# Mutating an antibody Fv against a putative Paracoccaceae monooxygenase

Target, a putative monooxygenase from Paracoccaceae (possibly one domain): MALTILAQVRAVSGTEDQTRAEMTKLLAPTRAEAGCLFYDFYADNNDPCLFLFFEEWESRAHLEAHLQSPHLQACRAATADLGLTWVVNELSKVE

Starting Fv, numbered sequentially along each chain (H: marks heavy-chain residues, L: light-chain residues, and target residues have no prefix): VH: QVQLVQSGAEVKKPGSSVKVSCKASGYTFTDNKINWVRQAPGQGLEWMGWIDPETGLIYYNPKFKGRVTITADKSTSTAYMELSSLRSEDTAVYYCARYEWGVGMDYWGQGTTVTVSS VL: DIVMTQSPDSLAVSLGERATINCRSSQSLPYMFGGYFLEWYQQKPGQPPKLLIYKASTRASGVPDRFSGSGSGTDFTLTISSLQAEDVAVYYCFHSQSGSLTFGGGTKVEIK

Co-folded model of the target and the binder:
């Protein structure tokens, strides 16, 4: 069963540009992963510290592999001191 | 009842390899990741890696990169961990554990003692 | 990688008294899928570890209600509200998602 994911990352004020740059690096390698159906990155038009990923994965195992991927770990290492907070939701389409 | 049964104790020389098996029963083997965790005498738990038997995806703790190989055989519901180029500090009890998404390592094997001595 | 740091390394508590064990992560853990993927394991001498708490605060099946977990972000706590003799063990925290998966260093709980 495909999984629909919405991930929110909130940057601390003053780190928005660095956060955006590091998150953008995730796009190409994530889209190349087995089971990535789509992986799209958004910046909120009103809150410059809020960014979102809208994602779909073929299975939970593919999502779990993504969470352990080298590119996500590199991103985590590169942003370790930025104080980012993440909220990740798994979604069901209502209609 | 979920059960993970591991292969017996091993005594190995430095520079050799060891392969520990973990046979799963009581559930559909491909539904869950299998983790490998070791514990040296008097020390804490150390995560080594996992395998997803359904997809064949594997993730290793970078500390063991190049020395550990984790595999699974769906036909026998058995996971394996092989550690190469053994050193005396690899003396430990090696555990397999089933991972349940959203829960954790809910079932553990009995452990396999590996002793590396010259 | 996220490093999990436990304190104290050991703890001596009288029977029936409260034991408190802390686990701190080097980075804020993500809030995902309704919780923090932070677990507590109990290991008695000569036995494999046993899952006690998952998602920071949910007791695993069969775990007595004297065990509770709490915390958020970087700081997590395991509490044994009334220590029993059978609770003598080493307790480990573990982050089960994101990055290299690592255990805390462990906290040995003994009877005073």
């Amino acid at each position: 069963m495909a999984l629909t994911i919405l991930a929110q990352v909130r940057a601390v004020s003053g780190t928005e540009d660095q956060t955006r740059a590091e998150m953008t690096k995730l796009l190409a390698p994530t889209r190349a992963e087995a089971g990535c159906l789509f992986y799209d990155f958004y910046a909120d038009n009103n809150d410059p510290c809020l960014f979102l990923f809208f994602e779909e994965w073929e299975s939970r195992a593919h999502l779990e592999a993504h969470l352990q991927s080298p590119h996500l770990q590199a991103c985590r290492a590169a942003t370790a001191d930025l104080g980012l907070t993440w909220v990740v939701n798994e979604l069901s389409k209502v209609e | 009842q979920v059960q993970l049964v591991q292969s017996g104790a091993e005594v190995k020389k430095p520079g050799s390899s060891v392969k520990v098996s973990c046979k799963a029963s009581g559930y559909t083997f491909t539904d869950n990741k299998i983790n490998w965790v070791r514990q040296a005498p008097g020390q804490g738990l150390e995560w080594m890696g996992w395998i997803d038997p359904e997809t064949g995806l594997i993730y290793y703790n970078p500390k063991f990169k190049g020395r550990v190989t984790i595999t699974a055989d769906k036909s026998t519901s058995t996971a394996y961990m092989e550690l190469s180029s053994l050193r005396s500090e690899d003396t430990a009890v090696y555990y397999c554990a089933r991972y349940e998404w959203g829960v954790g390592m809910d079932y553990w094997g009995q452990g396999t003692t590996v002793t590396v001595s010259s | 990688d996220i490093v999990m740091t436990q304190s104290p390394d050991s703890l001596a508590v009288s029977l029936g008294e409260r034991a408190t064990i802390n686990c701190r992560s080097s980075q804020s853990l993500p809030y995902m899928f309704g919780g923090y993927f932070l677990e507590w394991y109990q290991q008695k001498p000569g036995q494999p570890p046993k899952l006690l708490i998952y998602k920071a605060s949910t007791r695993a099946s069969g775990v007595p209600d004297r065990f509770s977990g709490s915390g958020s972000g970087t700081d997590f706590t395991l509490t044994i509200s009334s220590l029993q003799a059978e609770d003598v063990a080493v307790y480990y925290c573990f982050h089960s998602q994101s990055g290299s998966l690592t255990f805390g260093g462990g906290t040995k709980v003994e009877i005073k």

All structures here are computed, and every binding outcome is judged from those models rather than measured.

## Trial 1: tyrosine in place of L:Phe33

The starting design is the first reference. In CDR-L1, L:Phe33 rests against the target's Ile5, Val88, Asn89 and Glu90 and forms a backbone hydrogen bond with Val88. Claim: the tyrosine variant binds better than the reference. Agree or disagree?

Prediction: Disagree; it binds worse. Tyrosine keeps these contacts, so they do not explain the loss. Its hydroxyl may be costly to bury beside nonpolar side chains.

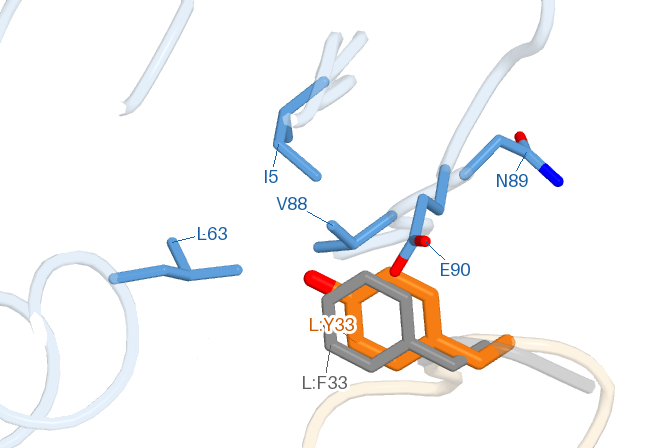
Tyrosine in place of L:Phe33 near Ile5, Val88 and Glu90, with the old side chain gray, the new one orange and target residues blue. Throughout, dashed lines are the polar contacts of just the one model drawn; the text goes by what most predictions agree on, which may be fewer bonds.

## Trial 2: alanine in place of L:Ser98

L:Ser98, in CDR-L3, hydrogen-bonds to Arg76. Does alanine strengthen binding?

Prediction: No, binding stays about the same. Alanine only grazes Leu67, Gln68 and Arg76, which suggests that the lost hydrogen bond contributes little.

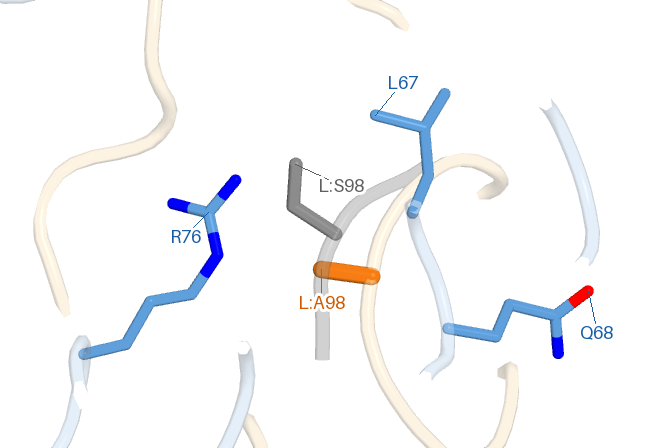
Alanine in place of L:Ser98, with Leu67, Gln68 and Arg76.

## Trial 3: glutamate in place of H:Leu57

H:Leu57, in CDR-H2, lies against Ala61 on a target helix. Is binding lost with glutamate?

Prediction: Yes, binding declines. Glutamate leaves Ala61 and merely brushes Ala65 and Gln68, while H:Trp50 loses contact with Ala65. A charge probably suits this small nonpolar patch poorly.

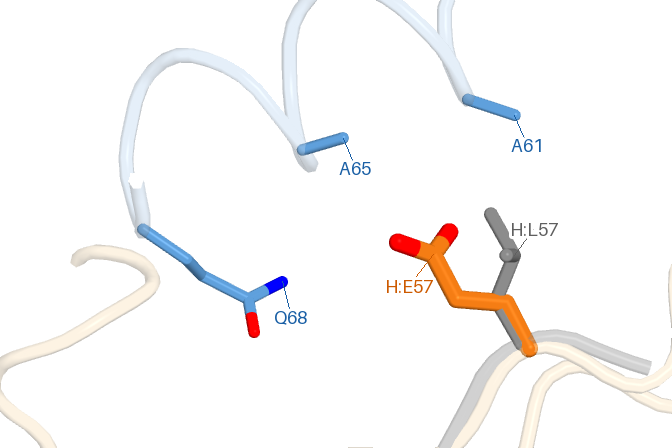
Glutamate in place of H:Leu57 near Ala61, Ala65 and Gln68, with the old binder overlaid on the new pose.

## Trial 4: aspartate in place of H:Trp101

H:Trp101, in CDR-H3, leans on Arg60 and Glu64. If aspartate is introduced, does binding go down?

Prediction: Yes, it drops sharply. The broad ring is gone, and a negative charge now sits near Glu64. Repulsion and lost packing probably both contribute.

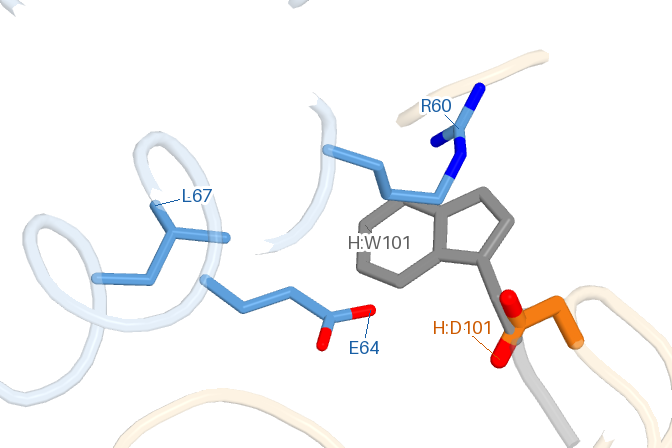
Aspartate in place of H:Trp101, with Arg60, Glu64 and Leu67.

## Trial 5: isoleucine in place of H:Leu57 and leucine in place of L:Ser98

H:Leu57 touches Ala61, and L:Ser98 hydrogen-bonds to Arg76. What do these mutations do to binding?

Prediction: They strengthen it, and this variant becomes the reference. H:Ile57 reaches His62 as well as Ala61, L:Leu98 nestles against Leu67 and Arg76, and the L:Ser28 backbone gains a hydrogen bond to Arg76. Broader nonpolar contact is a plausible cause, though neither mutation can be credited alone.

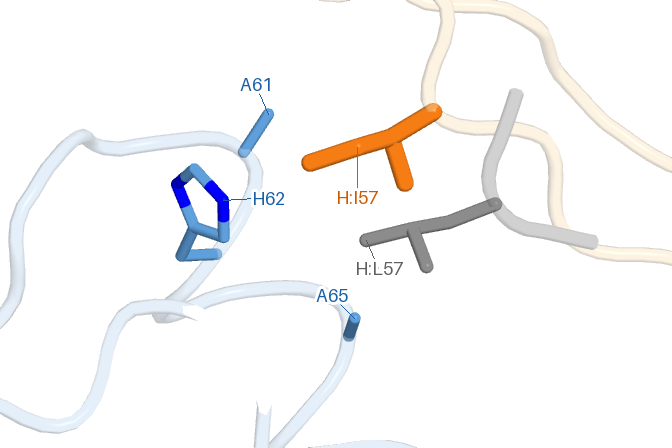
Isoleucine in place of H:Leu57, with Ala61, His62 and Ala65.

## Trial 6: glycine in place of H:Asp52

H:Asp52, in CDR-H2, contacts Ala61. Suppose glycine were present. Would the Fv become a poorer binder?

Prediction: Yes, a poorer one. Glycine makes no lasting contact with the target, and its flexibility may also loosen the loop.

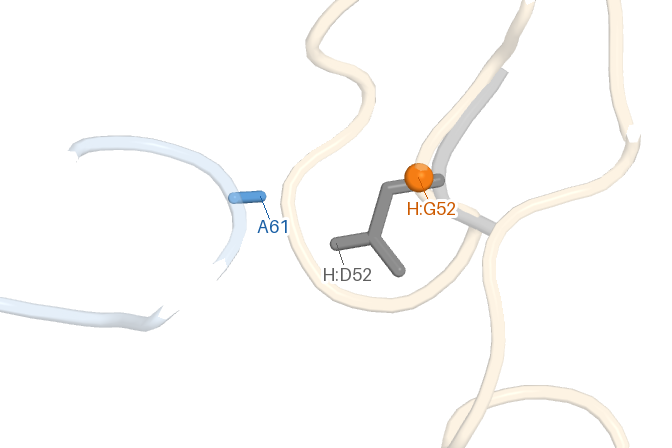
Glycine in place of H:Asp52, with Ala61.

## Trial 7: glycine in place of L:Tyr31 and aspartate in place of L:Leu101

L:Tyr31 forms backbone hydrogen bonds with the target's strand at Trp86 and Val88, while L:Leu101 in CDR-L3 touches Gln68. Claim: this variant binds better than the reference. Agree or disagree?

Prediction: Disagree; it binds far worse. The modelled pose is too uncertain for its contacts to be read. A floppier CDR-L1, a charge replacing leucine, or both could be responsible.

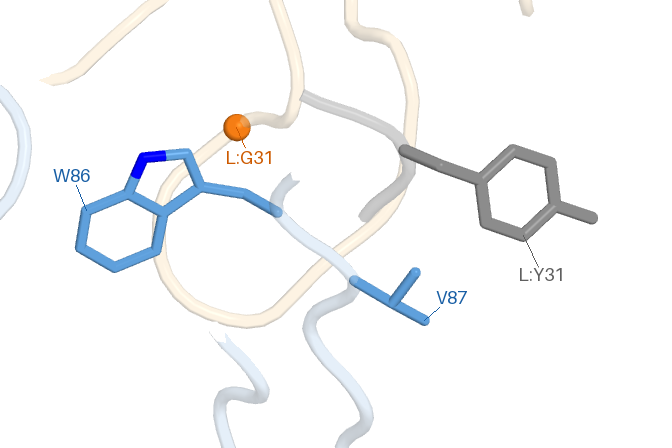
Glycine in place of L:Tyr31 near Trp86 and Val87, with the variant overlaid on the earlier design's pose.

## Trial 8: leucine in place of L:Gln97

L:Gln97, in CDR-L3, sits against Leu67. Does leucine strengthen binding?

Prediction: Yes, it does, and this variant becomes the reference. L:Leu97 keeps the contact, and L:Phe33 now reaches Leu67 too, although L:Tyr31 loses its backbone bond to Val88. The target's leucine probably favors a greasy neighbor over a polar amide.

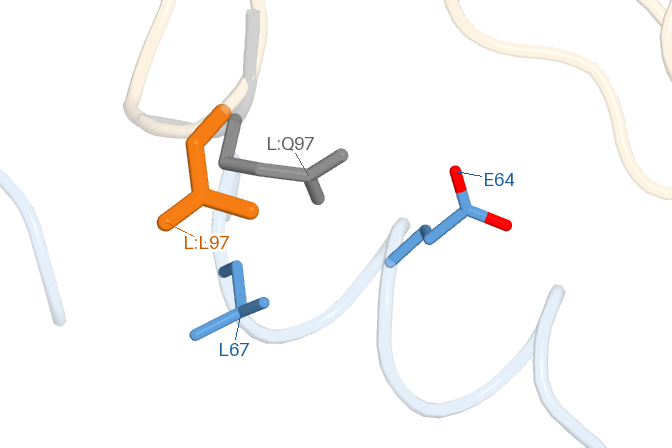
Leucine in place of L:Gln97, with Glu64 and Leu67.

## Trial 9: methionine in place of H:Lys33 and threonine in place of L:Leu98

H:Lys33, in CDR-H1, forms a salt bridge with Glu64, and L:Leu98 touches Leu67 and Arg76. Is binding lost with this pair?

Prediction: Yes, it declines steeply. Methionine touches Ala61 and Glu64 but cannot form the salt bridge. Threonine adds hydrogen bonds to Gln73 and the Leu67 backbone, while H:Trp50 and H:Tyr59 lose theirs to Gln68. The missing charge pair is a likely cause, but the mutations are not tested separately.

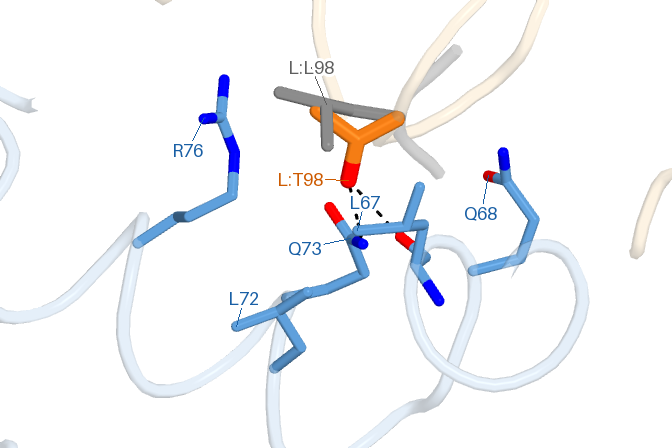
Threonine in place of L:Leu98, with Leu67, Gln68, Gln73 and Arg76.

## Trial 10: lysine in place of L:Tyr31

In the current reference, L:Tyr31 only skims Trp86 and Val88. If lysine is introduced, does binding go down?

Prediction: No, it goes up, and this variant becomes the reference. Lysine makes just a faint contact with Trp86, so the contacts do not account for the gain. A largely exposed position may simply suit a flexible, charged side chain.

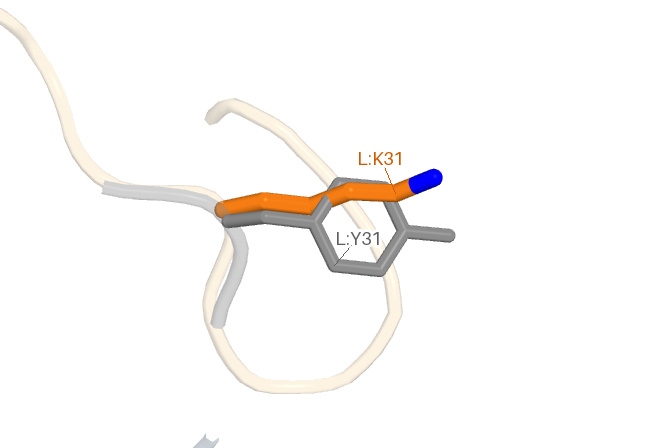
Lysine in place of L:Tyr31, with no target residue close enough to be drawn.

## Trial 11: tyrosine in place of L:Phe33 and tryptophan in place of L:Leu97

L:Phe33 now contacts Ile5, Leu63, Leu67, Val88 and Glu90, and L:Leu97 also touches Leu67. What do the two mutations do to binding?

Prediction: They weaken it greatly. Tyrosine hydrogen-bonds to Glu90 but abandons the nonpolar residues and the backbone bond to Val88. Tryptophan spans Leu67 and Trp86, while L:Leu98 loses Leu67. Tyrosine alone is unfavorable in trial 1, and tryptophan's bulk may add crowding.

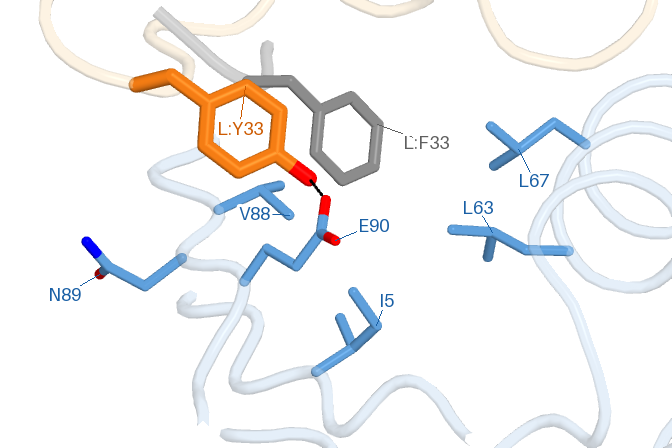
Tyrosine in place of L:Phe33, with Ile5, Leu63, Leu67, Val88 and Glu90.

## Trial 12: threonine in place of L:Ser100

L:Ser100, in CDR-L3, lightly touches Gln68. Suppose threonine were present. Would the Fv become a poorer binder?

Prediction: No, about as good as before, and the reference stays. Threonine has no persistent target contact, so little seems to depend on this side chain.

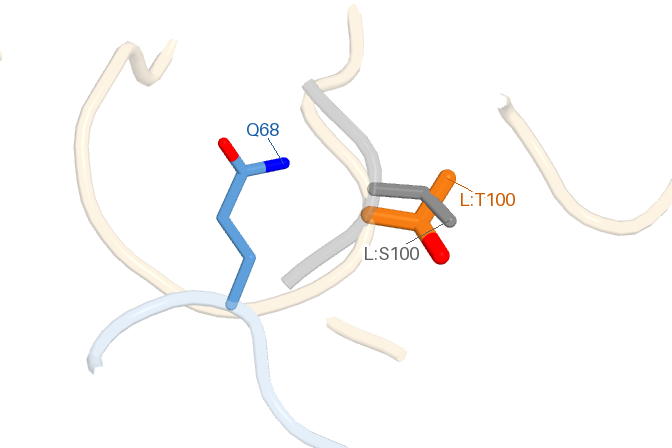
Threonine in place of L:Ser100, with Gln68.

## Trial 13: alanine in place of L:Pro30 and asparagine in place of L:Leu97

L:Pro30, in CDR-L1, grazes Arg76, and L:Leu97 rests on Leu67. Claim: this variant binds better than the reference. Agree or disagree?

Prediction: Disagree; it binds far worse. Asparagine loses Leu67, alanine meets Trp86, and the hydrogen bonds from L:Gln27 and L:Ser28 to Arg76 disappear. The result fits a preference for leucine at L:97, but removing proline's rigidity could also matter.

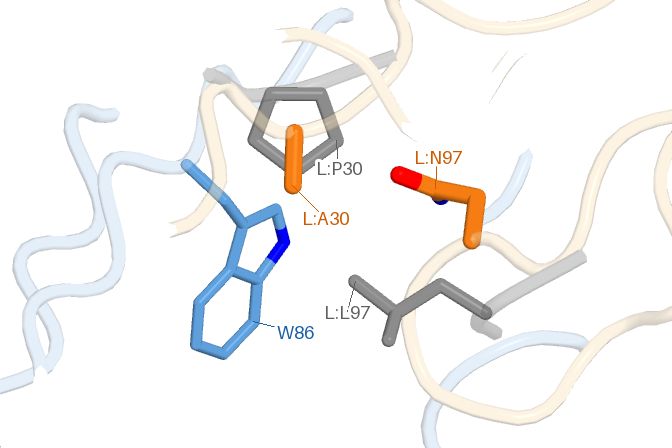
Asparagine in place of L:Leu97 and alanine in place of L:Pro30 near Trp86, with the old binder overlaid on the new pose.

## Trial 14: valine in place of H:Tyr99

H:Tyr99, in CDR-H3, makes only glancing contact with Glu64. Does valine strengthen binding?

Prediction: No, binding stays about the same, and the tyrosine is kept. Valine has no stable contact with the target, suggesting that the ring adds little here.

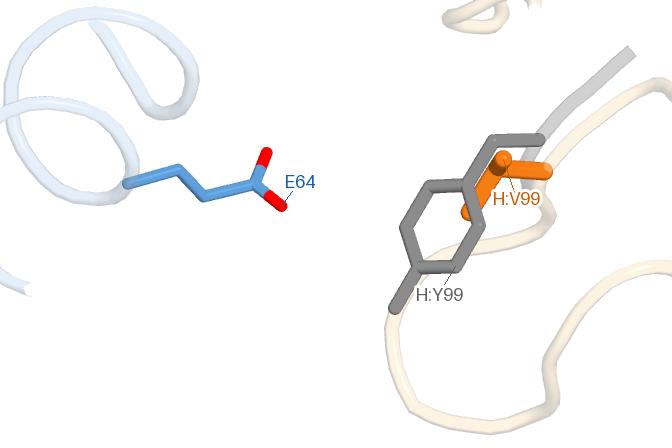
Valine in place of H:Tyr99, with Glu64.

## Trial 15: tryptophan in place of L:Met32

L:Met32, in CDR-L1, lies against Val88. Is binding lost with tryptophan?

Prediction: Yes, it declines sharply. Tryptophan reaches Leu63, Leu67 and Val88 and hydrogen-bonds to Glu90. However, L:Phe33 loses Ile5, and L:Gln27 and L:Ser28 lose their bonds to Arg76. The large ring appears to win its contacts by displacing the rest of the loop.

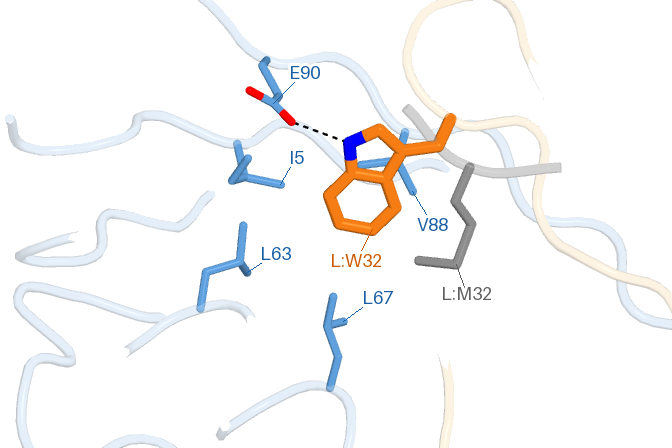
Tryptophan in place of L:Met32, with Ile5, Leu63, Leu67, Val88 and Glu90.

## Trial 16: leucine in place of L:Gly99

The backbone of L:Gly99, in CDR-L3, hydrogen-bonds to Gln68. If leucine is introduced, does binding go down?

Prediction: Yes, it drops. Leucine touches Gln68 and Gln73, but the backbone bond shifts to L:Leu97, and L:Gln27 loses its bond to Arg76. Glycine may allow a close approach or a loop shape that leucine hinders.

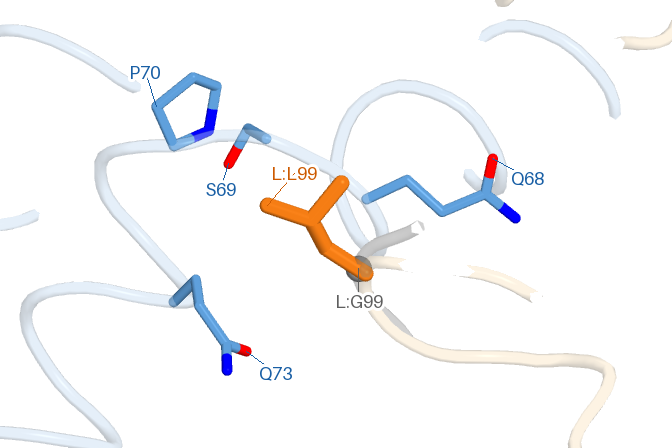
Leucine in place of L:Gly99, with Gln68, Ser69, Pro70 and Gln73.

## Trial 17: methionine in place of H:Trp50

H:Trp50, in CDR-H2, covers Glu64 and Ala65 and hydrogen-bonds to Gln68. What does methionine do to binding?

Prediction: It weakens binding greatly. Methionine scarcely reaches Gln68, and H:Asp52 and H:Ile57 both lose Ala61. The rigid ring and its hydrogen-bond donor probably help seat the whole loop on the helix.

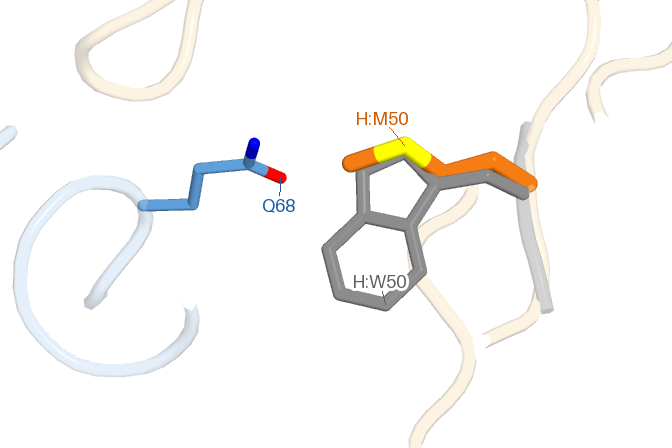
Methionine in place of H:Trp50 near Gln68, with the old binder overlaid on the new pose.

## The final design

The best design is the reference from trial 10, which carries H:Ile57, L:Lys31, L:Leu97 and L:Leu98. It is predicted to bind far better than the start, with a confidently modelled interface.

Final sequence: VH: QVQLVQSGAEVKKPGSSVKVSCKASGYTFTDNKINWVRQAPGQGLEWMGWIDPETGIIYYNPKFKGRVTITADKSTSTAYMELSSLRSEDTAVYYCARYEWGVGMDYWGQGTTVTVSS VL: DIVMTQSPDSLAVSLGERATINCRSSQSLPKMFGGYFLEWYQQKPGQPPKLLIYKASTRASGVPDRFSGSGSGTDFTLTISSLQAEDVAVYYCFHSLLGSLTFGGGTKVEIK

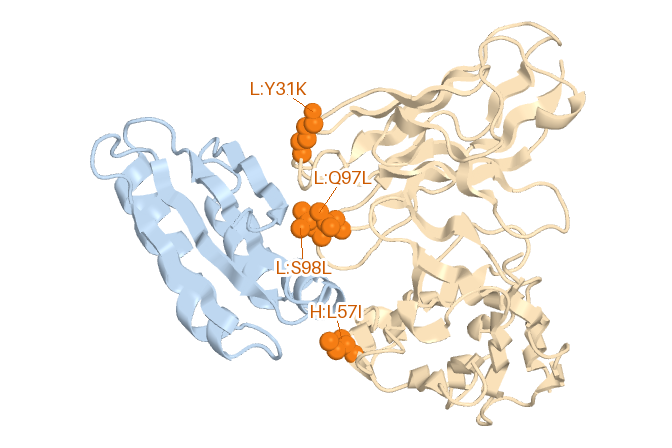
The final complex, with the target pale blue, the binder pale orange and the side chains that differ from the start as orange spheres.

## What the target wants

Along the helical stretch from Arg60 to Gln68, the predictions favor tryptophans at H:50 and H:101, a nonpolar side chain at H:57, and aspartate over glycine at H:52. They also appear to favor a positive charge at H:33, facing Glu64, and glycine at L:99, beside Gln68.

Around Leu67 and the neighboring strands, they favor well-fitting nonpolar residues: phenylalanine at L:33, methionine at L:32, leucine at L:97 and probably leucine at L:98. Hydrogen bonds from CDR-L1 to Arg76 vanish in several poorer variants and seem worth preserving. At the edge, lysine is favored over tyrosine at L:31, while H:99 and L:100 tolerate the changes tried.

The predictions disfavor acidic residues at H:57 and H:101, a hydroxyl on the L:33 ring, and extra bulk at L:32 or L:99. New contacts can be a poor trade when they cost neighboring residues their own.